# Tracing substitutions in a minibinder against an FAD-binding protein

The target is an FAD-binding domain-containing protein from the Terrabacteria group.

Target sequence: MRDVGLKRGRLYELMHGGRGLLLDQTGRLSVAGWADRVDHVVDESRELDVPAVLLRPDGHVAWVGEDQQDLRVLLPKWFGAAVS

Starting binder sequence: HRRITAEELRAEADIKDEFDERAREGVSESLKRRARRLLERMRREGVPVLSPGFEEFLRRLEAQ

This is the structural model for those sequences.
């Protein structure tokens, strides 16, 4: 995904090497179980017409949606098993 | 820039997802056609949605 502006700054300034990022415009999602590998950013962008997007560490889009169960099914695919 | 739509983000995700799942099996003709169609759409519509380097990835995929 290309860089976009958020209320707190630029998206790529928030991405850390080796980690994923969930940009959550809804504020209703969780990355519990993957917080060691995925940053959760609750913010808004004027440039995005989607509820949430999950980014891989290289900036590729892994998932787009708003359903917590769909996100939980998808997370292990790219980020491995949850940490209990 | 115009707003990025769910369709555009899902197209990027679907192509990259399929490539990563099938990396050991090689690049299918179906995947090459999807990459070609996305590149053509981008050129026609001027959509700057892609991750850094993803356009180059699509070109390499299509050429295989």
């Amino acid at each position: 995904m290309r860089d976009v502006g958020l209320k707190r700054g630029r998206l790529y300034e928030l991405m850390h090497g080796g980690r994923g990022l969930l940009l959550d415009q809804t504020g209703r999602l969780s990355v519990a179980g993957w917080a060691d590998r995925v940053d959760h950013v609750v913010d808004e962008s004027r440039e995005l017409d989607v509820p949430a997007v999950l980014l891989r560490p290289d900036g590729h889009v892994a998932w787009v949606g708003e359903d917590q169960q769909d996100l939980r099914v998808l997370l292990p695919k790219w980020f491995g098993a949850a940490v209990s | 820039h115009r707003r990025i739509t769910a369709e555009e983000l899902r197209a990027e995700a679907d192509i990259k997802d399929e490539f990563d799942e099938r990396a050991r099996e090689g690049v299918s003709e179906s995947l090459k056609r999807r990459a070609r169609r996305l590149l053509e759409r981008m050129r026609r519509e001027g959509v700057p949605v892609l991750s850094p380097g993803f356009e180059e990835f699509l070109r390499r995929l299509e050429a295989q």

However plausible they look, all structures and binding effects here are computed, not measured.

## Design 1: I4T, E12K, A13M, D20F

The binder's Ile4 lies in the opening loop, and Glu12, Ala13 and Asp20 in helix 1. Their contacts are unknown because the starting binder cannot be placed reliably on the target.

Predicted affinity after these substitutions stands below that of the starting design, which remains the baseline. The variant is not reliably placed either, so contacts cannot explain the drop.

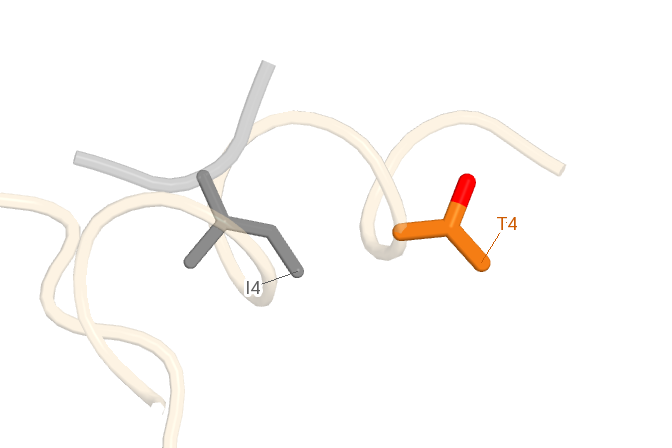
I4T, with the old binder laid onto the new pose, the old side chain gray and the new orange; target residues, blue elsewhere, are too distant to draw. The close-ups each come from a single predicted structure, whose polar contacts are dashed; the text counts only contacts that most of the models share.

## Design 2: V49F

Val49, a binder loop residue with no assignable contacts, becomes a larger aromatic.

The predicted change in binding is a large increase, and V49F enters the baseline. The binder now adopts a defined pose, with a main-chain hydrogen bond between Phe49 and target Arg2. Since that bond does not involve the ring, phenylalanine may help by favoring a suitable loop shape.

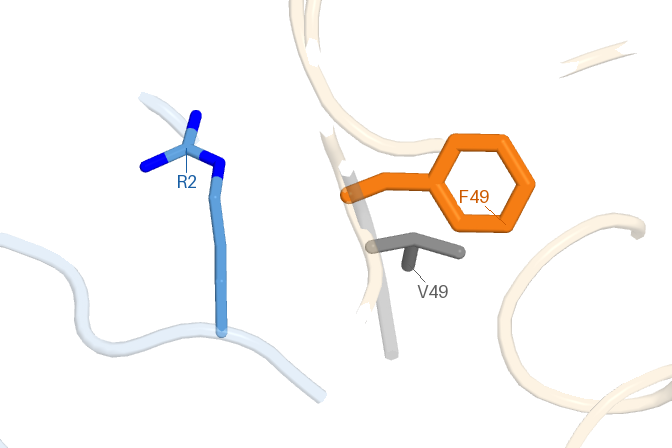
V49F beside target Arg2.

## Design 3: S51T

Ser51, in the same binder loop, only grazes target Met1, Arg2 and Tyr12.

If S51T were made, binding would be expected to weaken, so the baseline stays. Thr51 hydrogen-bonds to the backbone of target Met1 and rests against target His60, while binder Glu12 loses its contact with target Val61. In this setting, the new contacts may cost some fit elsewhere.

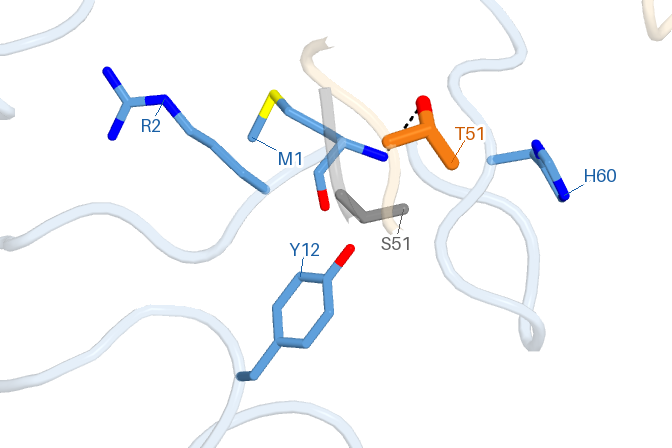
S51T with target Met1, Arg2, Tyr12 and His60.

## Design 4: A6G, A13V, E21L, P48Y

In binder helix 1, Ala6 brushes target Asp49, Val50 and Val64, Ala13 sits against target Val61, and Glu21 forms a salt bridge with target Lys77. The binder's loop residue Pro48 hydrogen-bonds through its backbone to target Arg2.

Predicted affinity stands far below the baseline's, and the pose becomes uncertain. Glycine may loosen the helix or valine crowd the interface, but no single cause is isolated.

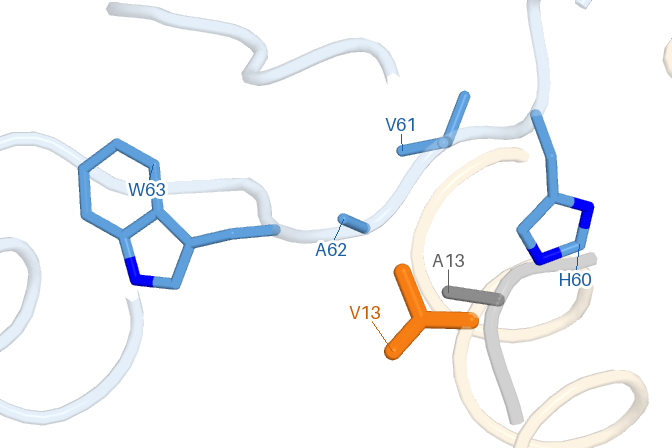
A13V with target His60, Val61, Ala62 and Trp63.

## Design 5: R3K, D20Q, L50I, F54Y

Binder Arg3 lies along target Glu47, Leu48 and Asp49, bonding to the leucine's backbone and pairing with the aspartate. Binder Asp20 pairs with target Arg56, loop residue Leu50 skims target Met1 and Arg2, and Phe54 in helix 3 leans on target His60.

The computed change in binding is a large decrease, with no dependable pose. Lysine keeps arginine's charge but lacks its broad hydrogen-bonding group, and glutamine cannot form a salt bridge. Either could contribute.

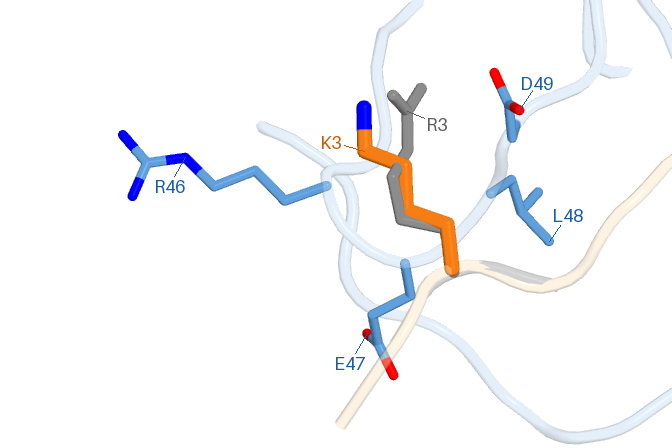
R3K with target Arg46, Glu47, Leu48 and Asp49.

## Design 6: E12Q

Binder Glu12 hydrogen-bonds to the backbone of target Met1 and touches target Val61. Glutamine has a similar shape without the charge.

If E12Q were made, the prediction is that binding would be severely compromised. The binder's placement becomes unclear, suggesting that this particular pose relies on the carboxylate as a hydrogen-bond acceptor.

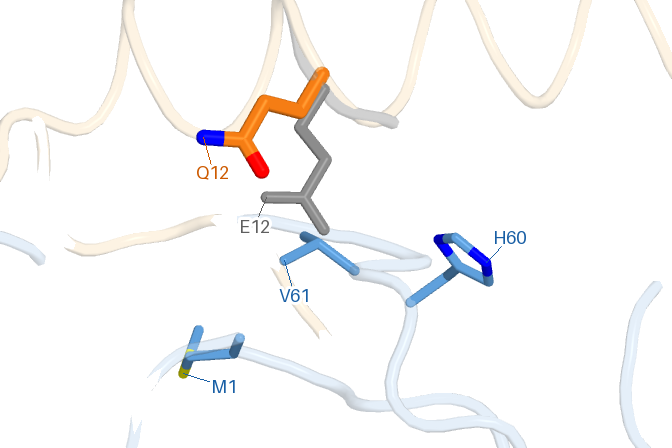
E12Q with target Met1, His60 and Val61.

## Design 7: I4T, A6L, E12N, F49M

Binder Ile4 contacts target Arg2 and Leu48 and makes main-chain hydrogen bonds with target Glu47 and Asp49. Binder Ala6 lies near target Val50, while Glu12 and Phe49 bond to the backbones of target Met1 and Arg2, respectively.

Modelled affinity falls far below the baseline's, and no clear pose emerges. Altering three residues that meet the target's N-terminus may remove too much support.

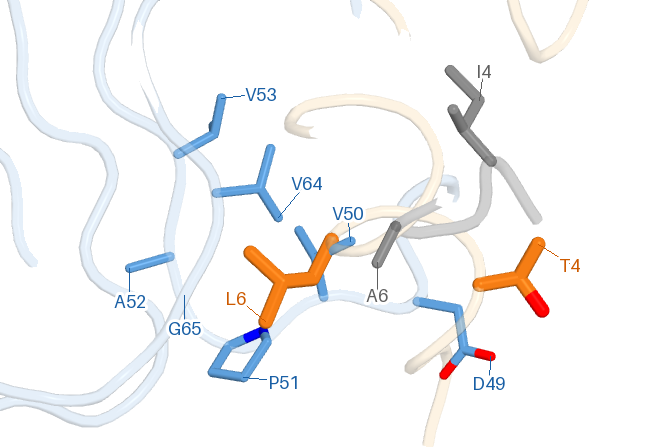
I4T and A6L, laid onto the earlier pose, near target Asp49, Val50 and Val64.

## Design 8: I4W, A13T, E21A, F49Q

The binder's Ile4 and Phe49 both meet target Arg2, Ala13 touches target Val61, and Glu21 pairs with target Lys77.

The predicted effect is a large decrease in binding, with the complex left poorly defined. Alanine cannot keep the salt bridge, and threonine brings a hydroxyl to a nonpolar contact, though the loop substitutions could matter as much.

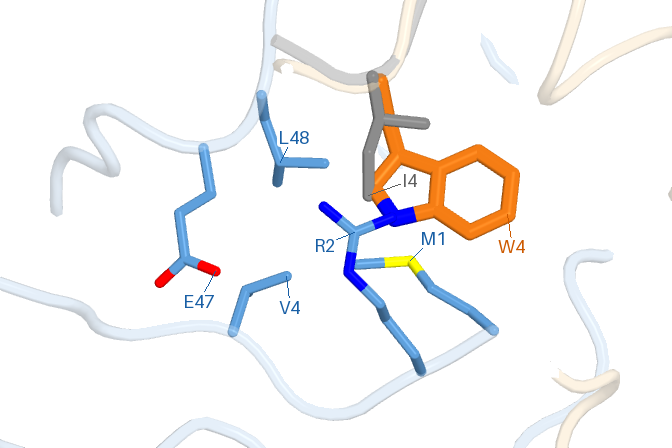
I4W with target Met1, Arg2, Val4, Glu47 and Leu48.

## Design 9: R3K, L9F, R10E, E12N

In binder helix 1, Leu9 nestles among target Met1, Val50, Val61 and Val64, and Arg10 bonds to the backbone of target Val64. Binder Arg3 pairs with target Asp49, and Glu12 bonds to target Met1.

With these substitutions, binding would be expected to suffer greatly. No trustworthy pose results. Phenylalanine may be too bulky for the valine cluster, and glutamate's side chain cannot donate hydrogen bonds as arginine's does.

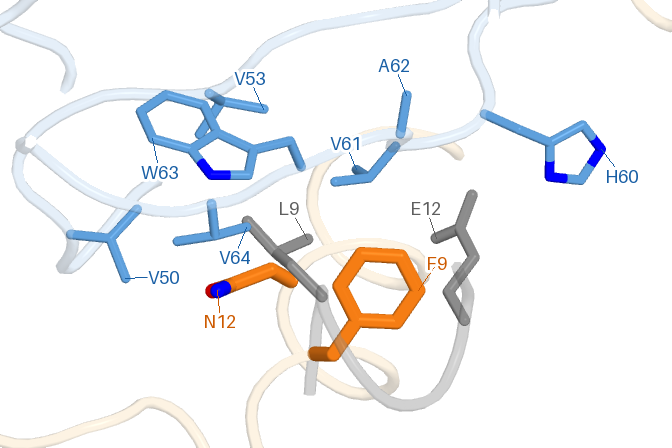
L9F and E12N near target Val50, His60, Val61 and Val64.

## Design 10: E12Q, S51T, F54V, E62A

Binder Glu12 engages target Met1 and Val61, and Ser51 lightly touches target Met1, Arg2 and Tyr12. In binder helix 3, Phe54 rests on target His60, while Glu62 has no lasting target contact.

Predicted affinity stands far above the baseline's, and all four substitutions are carried forward.

The pose shifts. Thr51 now presses against target Tyr12, and binder Pro48 gains contacts with target Asp3 and Glu47. Gln12 only grazes target Val61, Val54 skims target Gly59 and His60, and Ala62 remains unengaged. There are apparent costs: binder Ile4 leaves target Arg2, Leu9 leaves target Met1 and Val61, and Asp20 approaches the like-charged target Asp58.

E12Q and S51T each hurt alone, so their effects appear to depend on context. Perhaps the smaller Val54 lets the binder settle where Glu12's hydrogen bond is unnecessary, but the gain belongs to the combination.

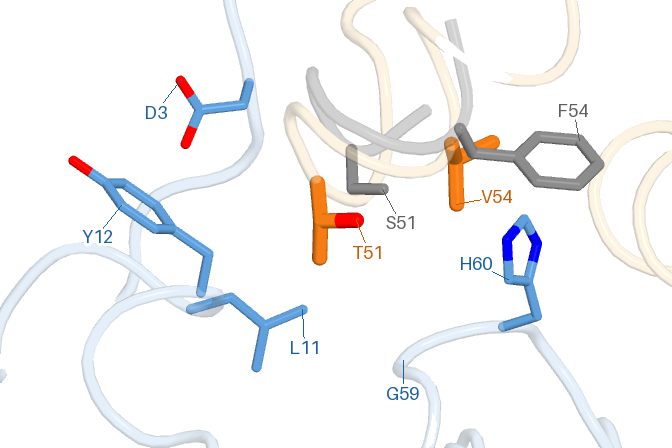
S51T and F54V, with the old binder laid onto the new pose, near target Asp3, Tyr12, Gly59 and His60.

## Design 11: L9V

Binder Leu9 now lies against target Val50 and Val64. Valine is also nonpolar but one carbon shorter.

The computed change in binding is a large decrease, and the pose is no longer well defined. Valine probably falls short of the hydrophobic patch, and its branching near the backbone suits a helix less well.

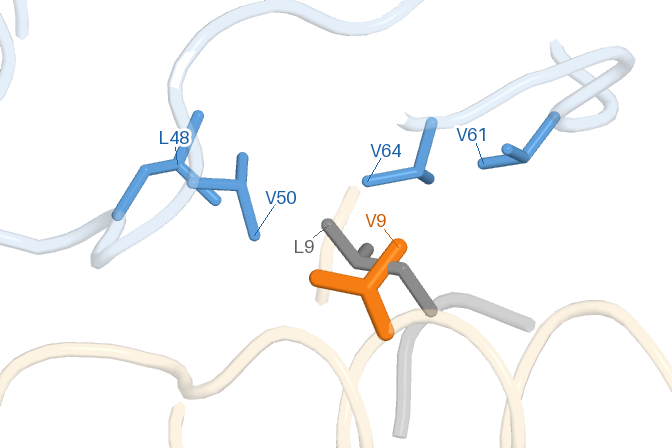
L9V with target Leu48, Val50, Val61 and Val64.

## Design 12: I4L, K16F, D20Y, T51R

Binder Ile4 touches target Leu48, and Thr51 touches target Tyr12. In binder helix 1, Lys16 lies against target His60 and the like-charged Arg56, with which Asp20 forms a salt bridge.

If these substitutions were made, modelled binding would be greatly weakened. The variant has no reliable placement. Losing the salt bridge and adding two rings near target Arg56 may outweigh any relief of charge repulsion.

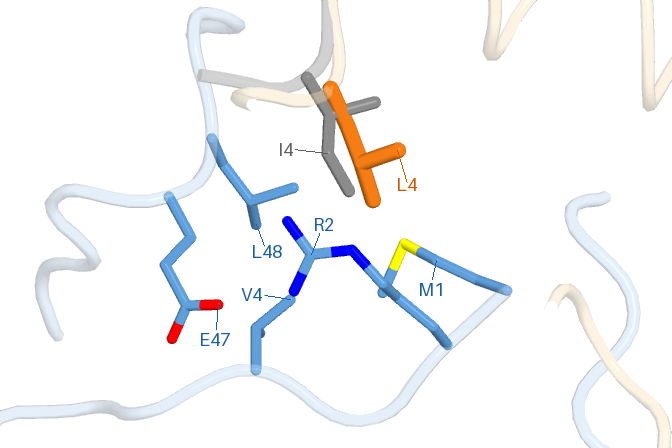
I4L with target Met1, Arg2, Val4, Glu47 and Leu48.

## Design 13: I4L, D14E, K16F, F49I

Binder Ile4 adjoins target Leu48, Lys16 adjoins target Arg56 and His60, and Asp14 in helix 1 has no steady partner. Binder Phe49 rests on target Met1 and makes main-chain bonds with target Arg2 and Val4.

Predicted affinity ends far below the baseline's, without a credible pose. F49I restores a branched side chain like the original valine and may undo the benefit of V49F, although it is not tested alone.

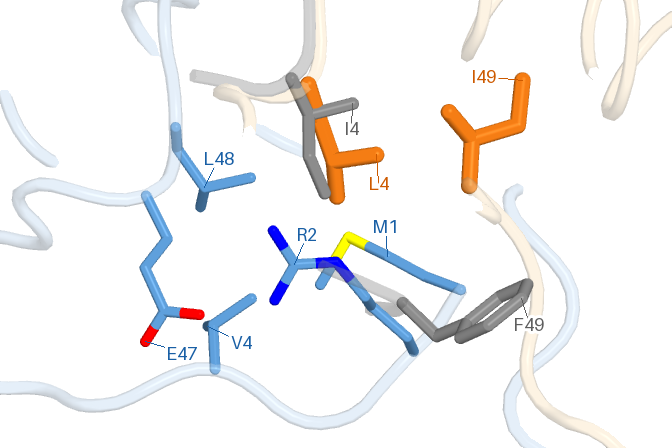
I4L and F49I near target Met1, Arg2, Val4 and Leu48.

## Design 14: R3M, A6S, L9I, V54E

Binder Arg3 bonds to target Leu48 and Asp49. Binder Leu9 and, more faintly, Ala6 touch target Val50 and Val64, while Val54 brushes target Gly59 and His60.

The predicted change in binding is a large decrease, and the binder moves. Met3 lies along target Arg46 through Asp49 without arginine's polar bonds, and Ser6 makes only light contact. Ile9 meets target Met1, Val61 and Val64, and Glu54 bonds to the backbone of target Met1. Binder Asp17 gains a hydrogen bond to target His60, but both it and Asp20 lose their salt bridges to target Arg56. The lost charge pairs likely outweigh the gains.

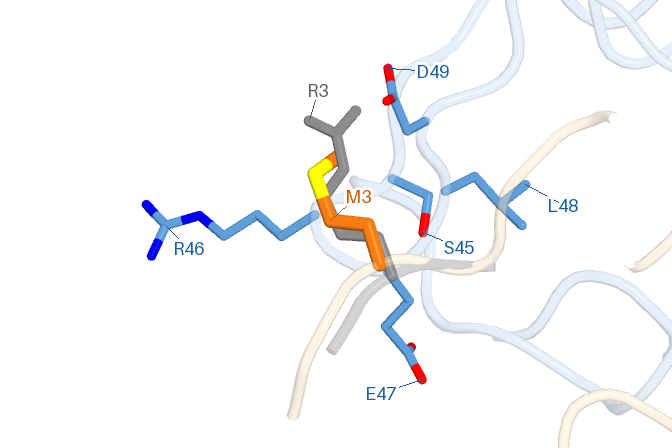
R3M with target Ser45 through Asp49.

## Design 15: I4W

Binder Ile4 sits against target Leu48, its main chain bonded to target Glu47 and Asp49.

If I4W were made, binding would be expected to drop sharply. Yet Trp4 keeps those interactions, and binder Arg3, Leu50 and Thr51 add contacts with target Arg46, Val4 and Gly59, respectively. The contacts do not explain the loss; strain from the bulky ring is one possibility.

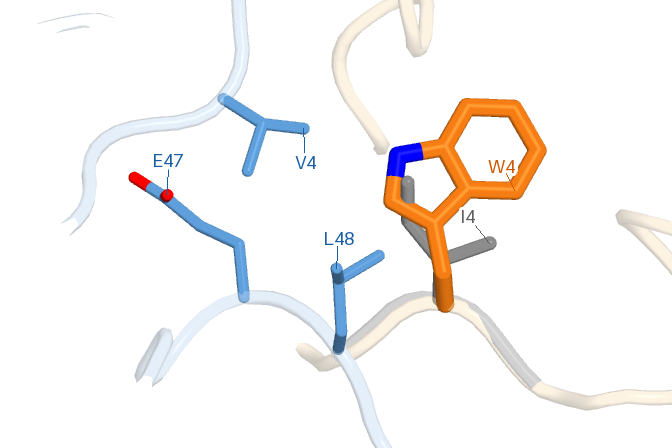
I4W with target Val4, Glu47 and Leu48.

## Design 16: I4R, L50M, P52N, F57T

Binder Ile4 and Leu50 share target Leu48, and Leu50 also reaches target Leu11 and Leu55. In binder helix 3, Pro52 meets target Asp3 and Tyr12, and Phe57 meets target His60.

Computed affinity stands far below the baseline's, and the pose is doubtful. Three nonpolar contact residues become polar or charged, which plausibly weakens hydrophobic packing.

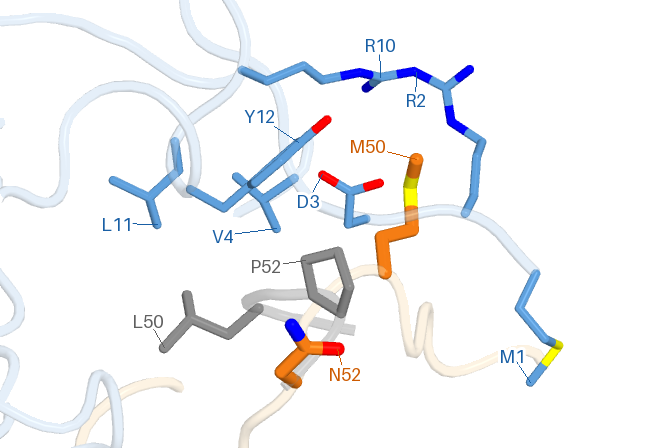
L50M and P52N, laid onto the earlier pose, near target Asp3, Val4, Leu11 and Tyr12.

## Design 17: Q12E, K16Y, F19P, T51Q

Binder Gln12 grazes target Val61, Lys16 contacts target Arg56 and His60, and Thr51 contacts target Tyr12. Phe19, in binder helix 1, has no persistent target contact.

The modelled effect is a large decrease in binding, with no settled pose. Proline can disrupt a helix even away from the interface, making F19P one suspect among the four.

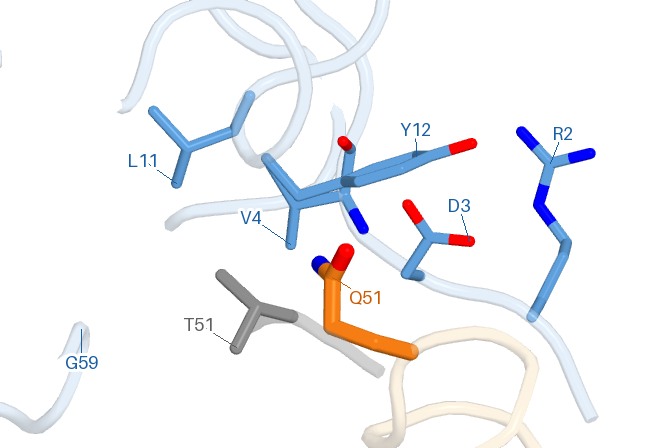
T51Q, laid onto the earlier pose, near target Asp3, Leu11, Tyr12 and Gly59.

## Design 18: K16Y, S30E, P48L, L50I

Binder Pro48 fits against target Arg2, Asp3, Val4 and Glu47, and Leu50 against target Leu11, Leu48 and Leu55. Binder Lys16 borders target Arg56 and His60, while Ser30 in helix 2 has no stable contact.

With these substitutions, binding is predicted to be badly compromised. The binder cannot be placed with confidence, perhaps because losing proline's rigidity and reshaping Leu50 spoil the loop's fit.

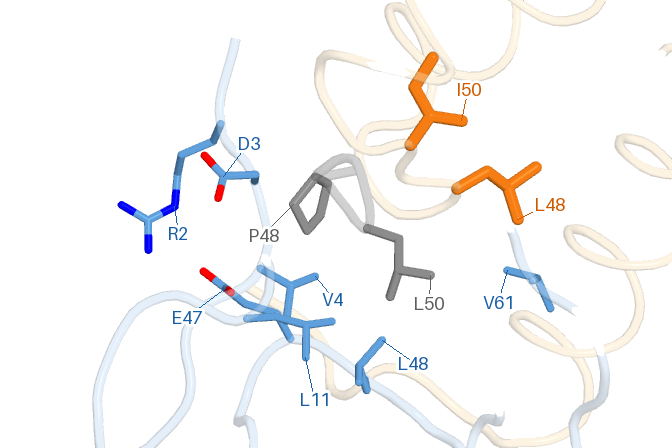
L50I and P48L, laid onto the earlier pose, near target Asp3, Val4, Leu11, Glu47 and Leu48.

## The resulting binder

Design 10 is the best overall. It carries E12Q, V49F, S51T, F54V and E62A, has a confidently modelled interface, and is predicted to bind far better than the start.

Final sequence: HRRITAEELRAQADIKDEFDERAREGVSESLKRRARRLLERMRREGVPFLTPGVEEFLRRLAAQ

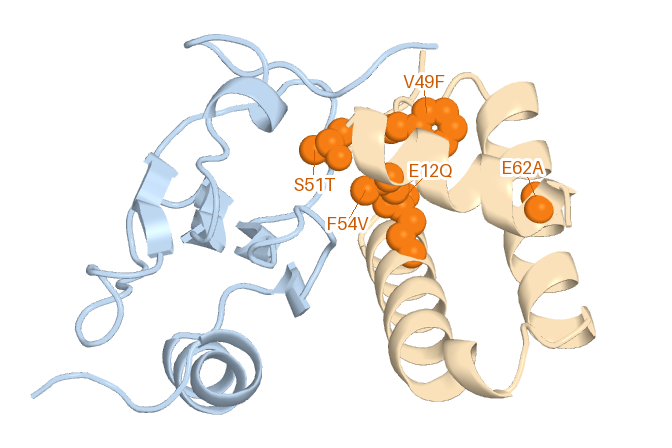
The final complex, with the target pale blue, the binder pale orange and side chains that differ from the start as orange spheres.

## What this target wants from a binder

The predictions favor two binder loops that pair with the target's backbone. In one, Ile4 bonds to target Glu47 and Asp49, and Arg3 adds a salt bridge to the latter. In the other, an aromatic Phe49 covers target Met1 while its main chain bonds to target Arg2 and Val4. V49F is the only gain traced to a single substitution. Around it, binder Pro48, Leu50, Thr51 and Pro52 fit the target's N-terminus, leucine cluster and Tyr12.

Along helix 1, the models favor leucine at position 9 for target Val50 and Val64, Arg10 for the latter's backbone, a small Ala13 against target Val61, and acidic Asp17 and Asp20 facing target Arg56. Binder Lys16 and Phe57 rest on target His60. Gln12, Thr51, Val54 and Ala62 are supported only as a set.

The predictions argue directly against valine at binder position 9 and tryptophan at position 4. Combined substitutions suggest, less firmly, avoiding lost salt bridges, aromatics at position 16, proline within helix 1, and polar replacements for nonpolar contacts.